# Fitting a minibinder to an iron-sulfur cluster assembly protein

A tryptophan sits in the middle of this site on an iron-sulfur cluster assembly protein from Desmospora. It belongs to a strand dotted with acidic residues, flanked by loops and the tail of the target chain. Our binder is a helical miniprotein of 72 residues.

Target sequence: MEVIIEPNTHQRLMECRPTTDAALRLAALHEGCGCGATLLYEMNWDLPQPDDLRQEVGSITVVVDRESALYFDSTLQVEHLPDANGFSLKSANQIYLSNTAL

Starting binder: HPETPREALARKIADAIRRYKHKVQRREDLPEVGRLMQKLLAFLEANPDSSRMIILLHRLRIVLREYDKAMQ

This is the structural model for those sequences.
Amino acid sequence: MEVIIEPNTHQRLMECRPTTDAALRLAALHEGCGCGATLLYEMNWDLPQPDDLRQEVGSITVVVDRESALYFDSTLQVEHLPDANGFSLKSANQIYLSNTAL
Amino acid sequence: HPETPREALARKIADAIRRYKHKVQRREDLPEVGRLMQKLLAFLEANPDSSRMIILLHRLRIVLREYDKAMQ
């Protein structure tokens, strides 16, 4: 998995990171029960865990748990949205999060 | 290992963030968030270097800020 963060987005992420050891977590979570469970995508700050998949993008550590990784495409883009003052997470094929605050 | 009080508080806050991020509620209708915020701030007063709780405070402030904006 490769996460692309352009320099202006990287700078904005550094500005809103709450602690120096916070990583940017990408997650796909099942909510609900049984066959009716809903898949929710999240991007938020979190501490790394020992079994995470990790990528260093400049000074930002990106982490994904191994189950969540199954739900993401191989190349992801994190972009800052200046007008919305939030961030998007997407691939060439899918928008996972159109606008989330960090 | 049994869950410590610190871990229980962190779990409750993380659960509340997820619940209220995905459900639009009036600020007056979030008394549990207010109680958790008070406990979190008290914890950080006693343990100011807890990265986990600093991160959770940051995330909870975002939820409250986004809730306030939705109610504008």

Initially, binder helix 3 lays I55 against target A22, W45, D46 and L47, while binder H58 and I62 meet the target's tail at L102. From helix 1, binder R18 forms a salt bridge with target E42.

All structures and outcomes here are computed by structure prediction, and none has been checked by experiment. Each design changes the binder and is compared with the running best, beginning with the starting sequence.

## Design 1: I55H and I62Q

I55H with I62Q is predicted to impair binding severely. The variant cannot be placed reliably, so its contacts are unknown. Binder I55 had nestled beside target W45 and L47, and I62 against target A101 and L102. Making both side chains more polar plausibly weakens these greasy contacts.

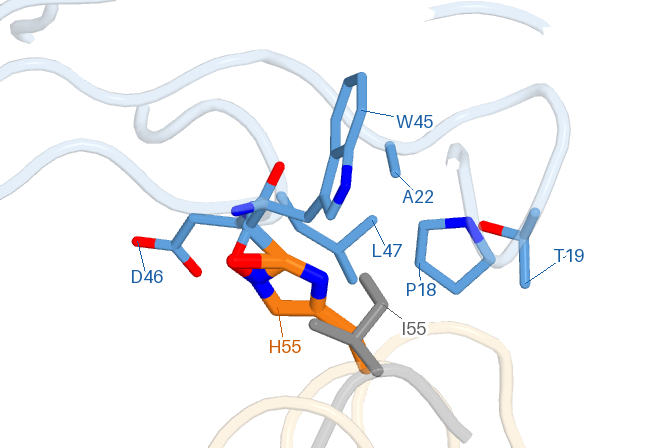
I55H near target A22, W45, D46 and L47, with the old side chain gray, the new one orange and target residues blue. In every panel, a dashed line is a polar contact in that particular model; some don't hold up in repeat predictions, and the text doesn't count them.

## Design 2: I55R and R65Y

Combining I55R and R65Y is predicted to impair binding greatly, leaving no trustworthy pose. Binder R65 had no stable target contact, so suspicion falls on position 55. Although target D46 offers an opposite charge, a long arginine may fit poorly where the compact isoleucine sat.

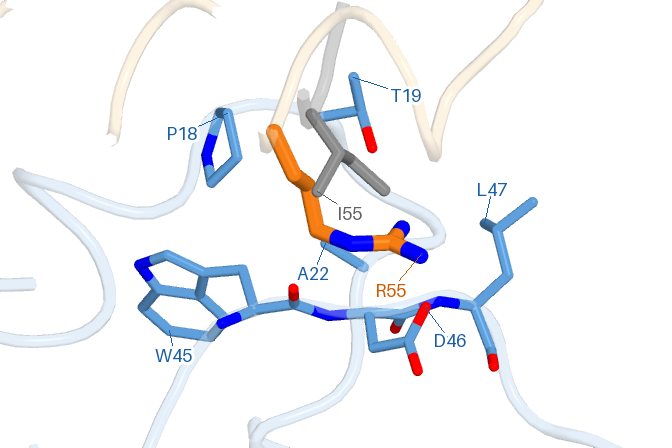
I55R laid onto the earlier design's pose, beside target W45, D46 and L47.

## Design 3: K21M, S51Q and E66L

Together, K21M, S51Q and E66L are predicted to impair binding sharply. Binder M21 cannot keep lysine's hydrogen bond to target T100, Q51 trades a hydrogen bond with target D21 for one with T19, and L66 finds no lasting partner.

Binder R18 also leaves target L29 and E42 for N44, T100 and A101, while binder H22 loses target L40. Its new hydrogen bonds apparently do not make up for helix 1's lost contacts.

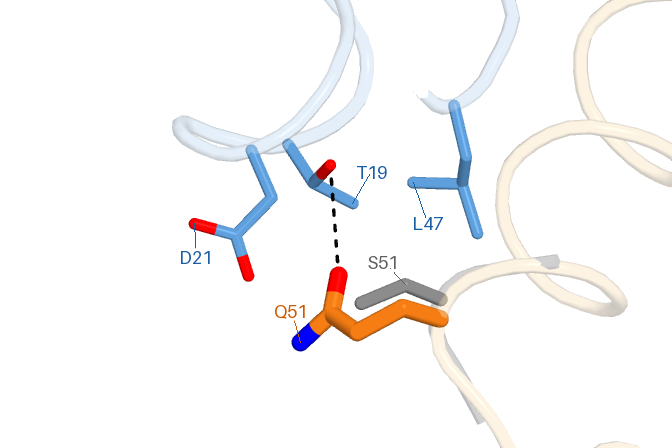
S51Q with target T19, D21 and L47.

## Design 4: K21M, S51D and R59M

A large impairment of binding is predicted for K21M, S51D and R59M, and the complex is too uncertain to inspect. Binder K21 had hydrogen-bonded to target T100, S51 to target D21, and R59 had leaned on target N44. The substitutions remove two positive charges and add a negative one, which may suit this acidic surface poorly.

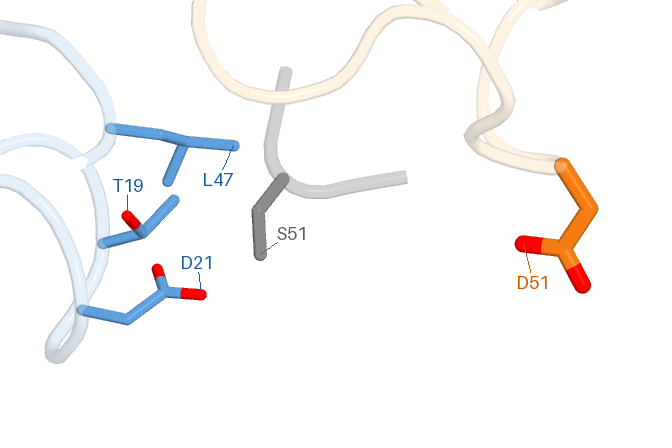
S51D overlaid on the earlier pose, near target T19, D21 and L47.

## Design 5: H22I, H58L and R59H

H22I, H58L and R59H are predicted to impair binding heavily. The original binder residues touched target L40, P18 and L102, and N44, respectively. Isoleucine and leucine might seem natural partners for target leucines, but no dependable pose emerges, and the three effects cannot be separated.

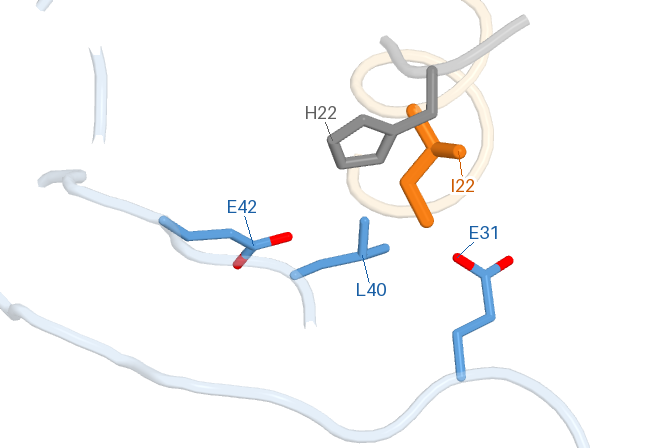
H22I placed on the earlier pose, with target E31, L40 and E42.

## Design 6: K21H, I55S and R59L

With K21H, I55S and R59L, the prediction is strongly impaired binding and an unresolved placement. Serine is probably too small to fill binder I55's place beside target W45. The binder also gives up the long, charged side chains that reached target T100 and N44.

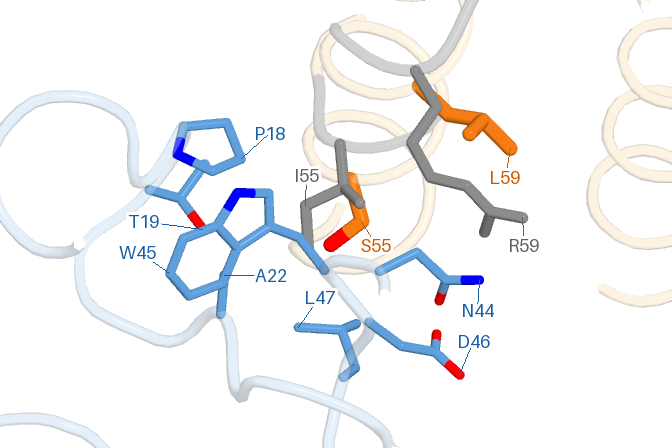
I55S and R59L laid onto the earlier pose, around target N44, W45, D46 and L47.

## Design 7: K12R, H22R and S51D

K12R, H22R and S51D are predicted to improve binding, and this design becomes the running best. Binder R22 keeps histidine's contact with target L40 and adds a salt bridge to target E42. Arginine suits such a spot, with a hydrocarbon stem for the leucine and a charged tip for the glutamate. Position 12 stays out of steady contact.

Binder D51 gives up serine's hydrogen bond and rests against target T19 and L47, despite the like charge of target D21 nearby. Meanwhile, binder R59 moves from target N44 to a hydrogen bond with the W45 backbone and a salt bridge with D46. The added charge pairs are a plausible source of the gain, though no substitution is tested alone.

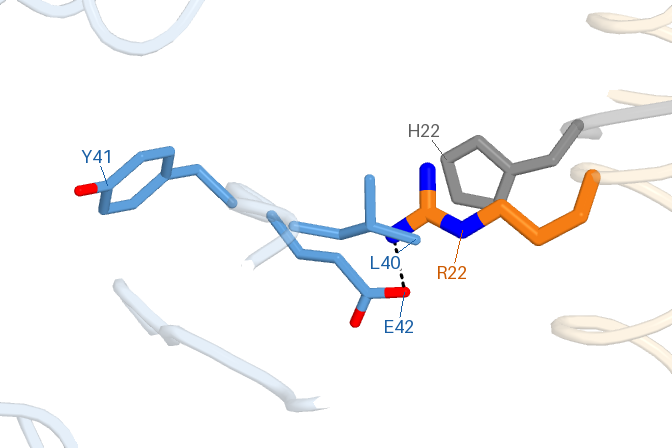
H22R beside target L40, Y41 and E42.

## Design 8: R22Y and D51L

The pair R22Y and D51L is predicted to impair binding. Binder Y22 touches target L40 and E42 but cannot form a salt bridge. Binder L51 contacts target T19, D21 and L47 without charge repulsion, yet R18 loses its hold on target L29 and R59 its bond to the target W45 backbone. The extra hydrophobic surface seems a poor trade.

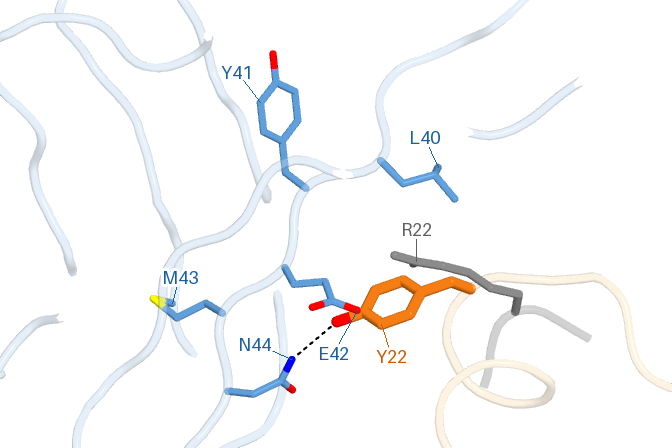
R22Y along the target stretch from L40 to N44.

## Design 9: R22H and D51S

R22H and D51S restore two starting residues and are predicted to impair binding. Binder H22 offers target E42 a hydrogen bond in place of the salt bridge, and S51 bonds to target D21 again. Binder R59 returns to target N44, leaving W45 and D46. Because R12 remains, design 7's gain appears to depend on R22, D51 or both.

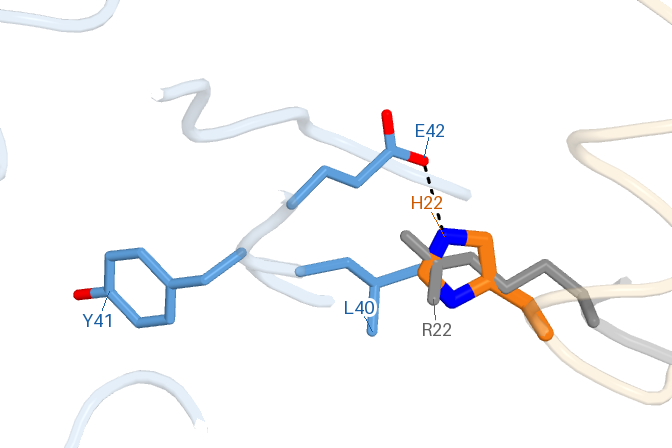
R22H next to target L40, Y41 and E42.

## Design 10: H58Y and R59F

Introducing H58Y and R59F is predicted to impair binding drastically, with no credible pose. Phenylalanine can reproduce neither binder R59's hydrogen bond to the target W45 backbone nor its salt bridge to D46. Tyrosine may also be bulky for binder H58's place between target P18 and L102.

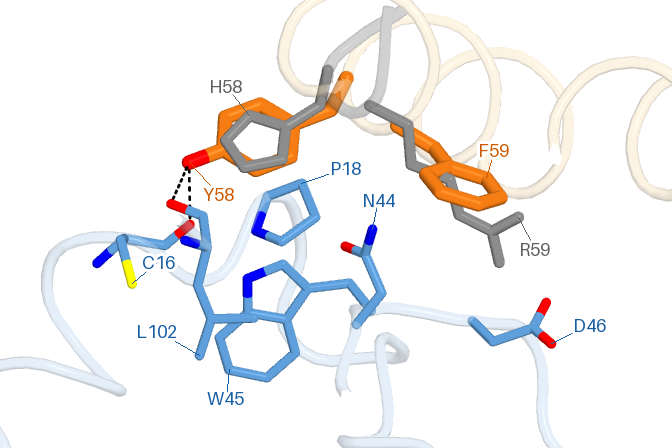
H58Y and R59F among target C16, P18, N44, W45, D46 and L102.

## Design 11: R26K and I55Y

R26K plus I55Y is predicted to impair binding by a wide margin, and the binder's position becomes uncertain. In the running best, binder R26 forms a salt bridge with target E31. Lysine preserves that charge, so the likelier problem is a large tyrosine ring crowding target A22, W45 and L47.

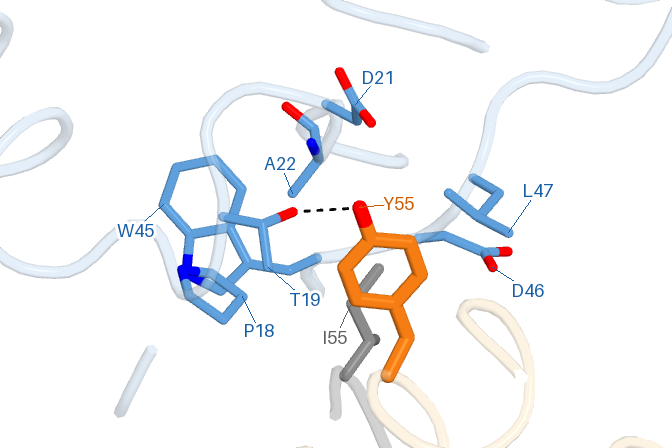
I55Y with target A22, W45, D46 and L47 among its neighbours.

## Design 12: R26K, I55H and I62F

Binding is predicted to be greatly impaired by R26K, I55H and I62F. There is no reliable structure to read. Rings replace the binder isoleucines facing target W45 and L102, and their flat shapes may fit less well. Lysine's shorter reach toward target E31 could also contribute.

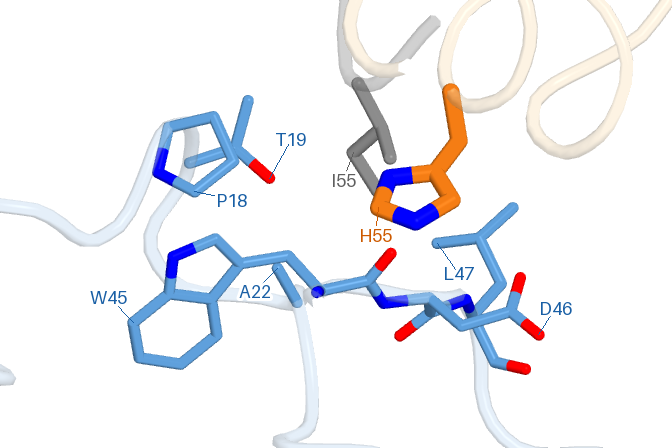
I55H near target A22, W45, D46 and L47.

## Design 13: R22Y, I55Y and I62Y

The tyrosines of R22Y, I55Y and I62Y are predicted to impair binding profoundly, again without a dependable placement. The binder loses the charge that paired with target E42 and gains bulk opposite target W45 and the tail. Aromatics often enrich an interface, but here they may lack room.

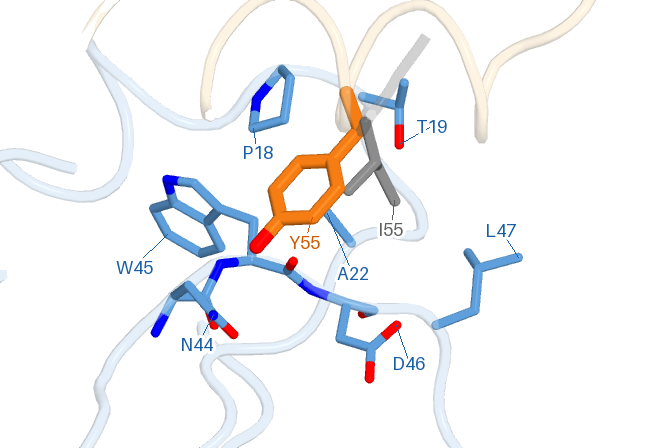
I55Y superimposed on the earlier pose, near target A22, W45, D46 and L47.

## Design 14: I54H and H58Y

For I54H with H58Y, the prediction is badly impaired binding. Binder Y58 looks well connected: it keeps target P18 and L102, reaches W45, and hydrogen-bonds to the backbones of C16 and L102. However, binder positions 54 and 51 both lose target T19, and R59 loses its bond to the target W45 backbone. One residue's new contacts may come at its neighbours' expense.

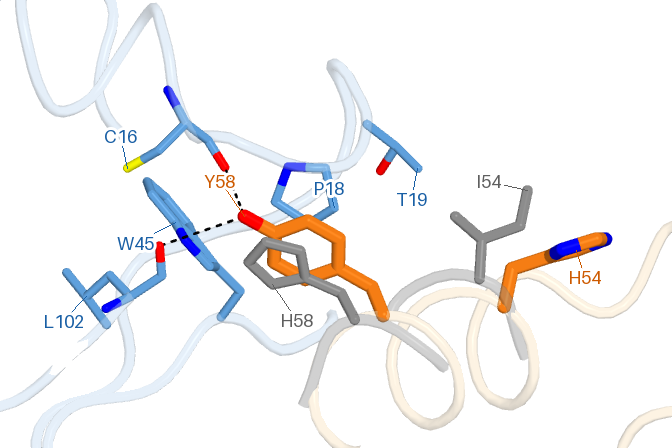
H58Y and I54H with target C16, P18, T19, W45 and L102.

## Design 15: I62F and E66R

I62F and E66R are predicted to impair binding substantially. Binder F62 retains target A101 but loses L102, while R66 lacks even glutamate's glancing contact with A101. Binder R18 also sits less snugly against target E42. The ring may fit the tail poorly, but these modest changes do not fully explain so large a drop.

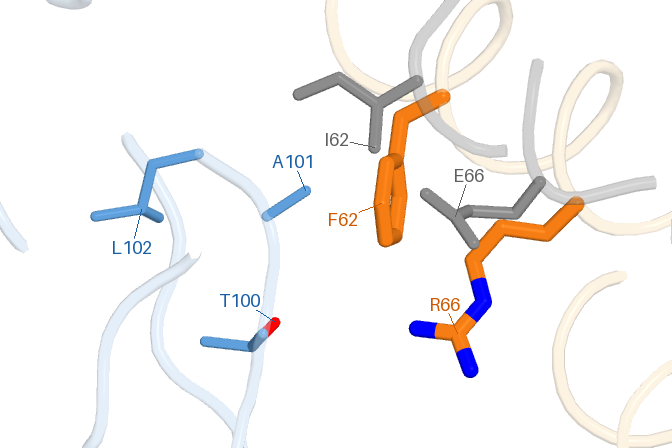
I62F and E66R beside target T100, A101 and L102.

## Design 16: D51I and R59H

A steep loss in binding is predicted for D51I with R59H. Binder I51 keeps target L47 but loses T19. Binder H59 touches target N44 and W45 and preserves the backbone hydrogen bond, but not the salt bridge to D46. Binder R18 also parts from target L29 and E42, so broken charge pairs on both helices are a likely cause.

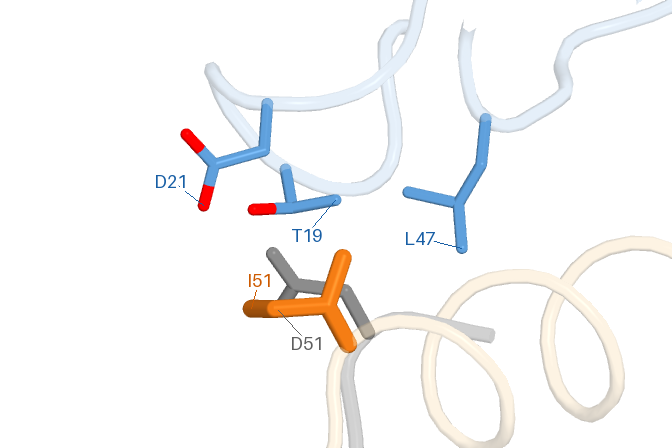
D51I near target T19, D21 and L47.

## Design 17: R26Y, R52Q and I55S

R26Y, R52Q and I55S are predicted to impair binding severely, and no convincing pose remains. The binder gives up the charge facing target E31, shortens a side chain lying against target L47, and shrinks the residue beside target W45. Any of these could contribute.

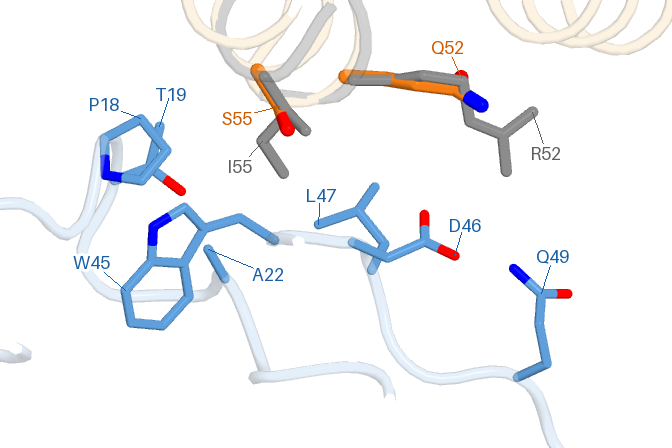
I55S and R52Q laid onto the earlier pose, near target W45, D46, L47 and Q49.

## Design 18: K21R and I62V

K21R with I62V is predicted to improve binding, and both join the running best. Binder K21 had only grazed target T100 in design 7, whereas R21 hydrogen-bonds to it and to the A101 backbone. Arginine's broad tip can donate hydrogen bonds in several directions.

The smaller binder V62 keeps target A101 and releases L102, whose backbone now hydrogen-bonds to binder H58. Valine may give the tail room to settle, although the two substitutions are not tested separately.

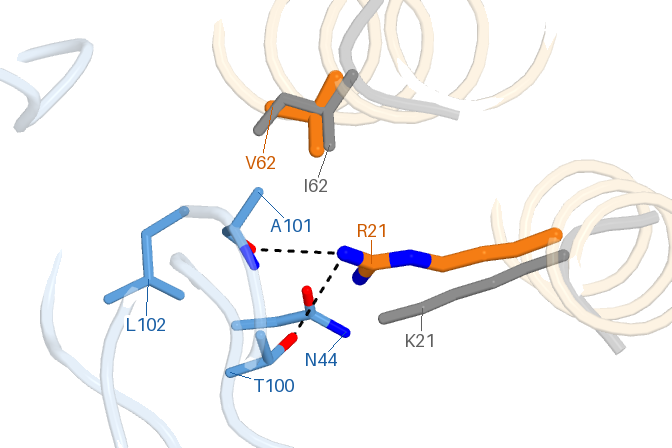
I62V and K21R with target N44, T100, A101 and L102.

## Design 19: H58L and V62T

H58L and V62T are predicted to impair binding strongly. Binder L58 touches target P18 and W45 but loses L102, including the backbone hydrogen bond that leucine's side chain cannot make. Binder T62 still meets target A101, though with a more polar surface. The lost grip on the tail is a plausible explanation.

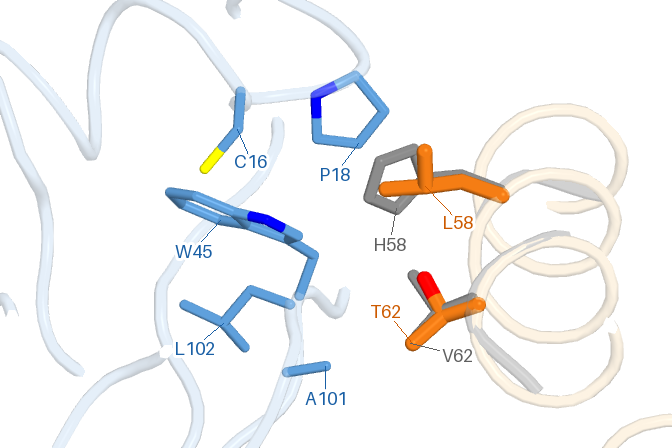
H58L and V62T among target C16, P18, W45, A101 and L102.

## What this target wants from a binder

Design 18 is the best overall, carrying K12R, K21R, H22R, S51D and I62V. Its interface is modelled with confidence, and its predicted binding is far better than the starting design's.

Final binder: HPETPREALARRIADAIRRYRRKVQRREDLPEVGRLMQKLLAFLEANPDSDRMIILLHRLRVVLREYDKAMQ

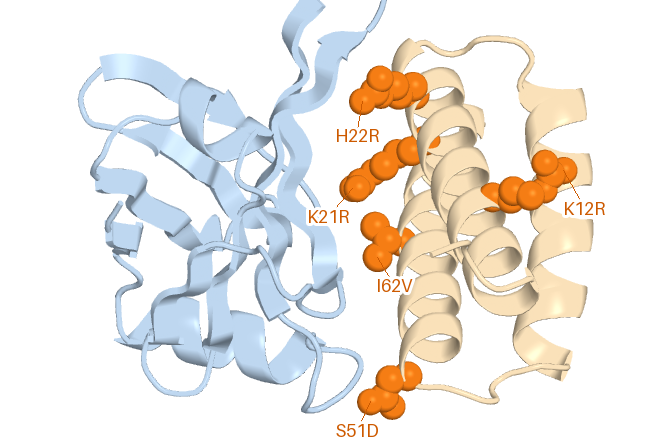
The final complex, with the target pale blue, the binder pale orange and side chains that differ from the start as orange spheres.

On binder helix 3, the predictions favor a compact hydrophobic core: I55 against target A22, W45, D46 and L47, supported by I54 at target T19 and R52 at L47. Every design replacing I55 fares far worse, although each also carries other substitutions. At the target's tail, they favor binder H58, which combines a close fit with a backbone hydrogen bond, and a small branched hydrophobe such as valine at 62.

Around this core, the predictions favor arginines. Binder R18, R26 and R59 pair with target E42, E31 and D46, while R21 hydrogen-bonds to the tail. Binder R22 covers target L40, though its salt bridge from design 7 is absent in the final model. Binder D51 is accommodated despite target D21, and R12 has no evident interface role.

The combinations to avoid, on these predictions, put aromatic rings or polar side chains at binder positions 55 and 62, replace H58, or strip charge from the arginines facing the target's acidic residues. A new contact is worth judging by what the rest of the interface gives up for it.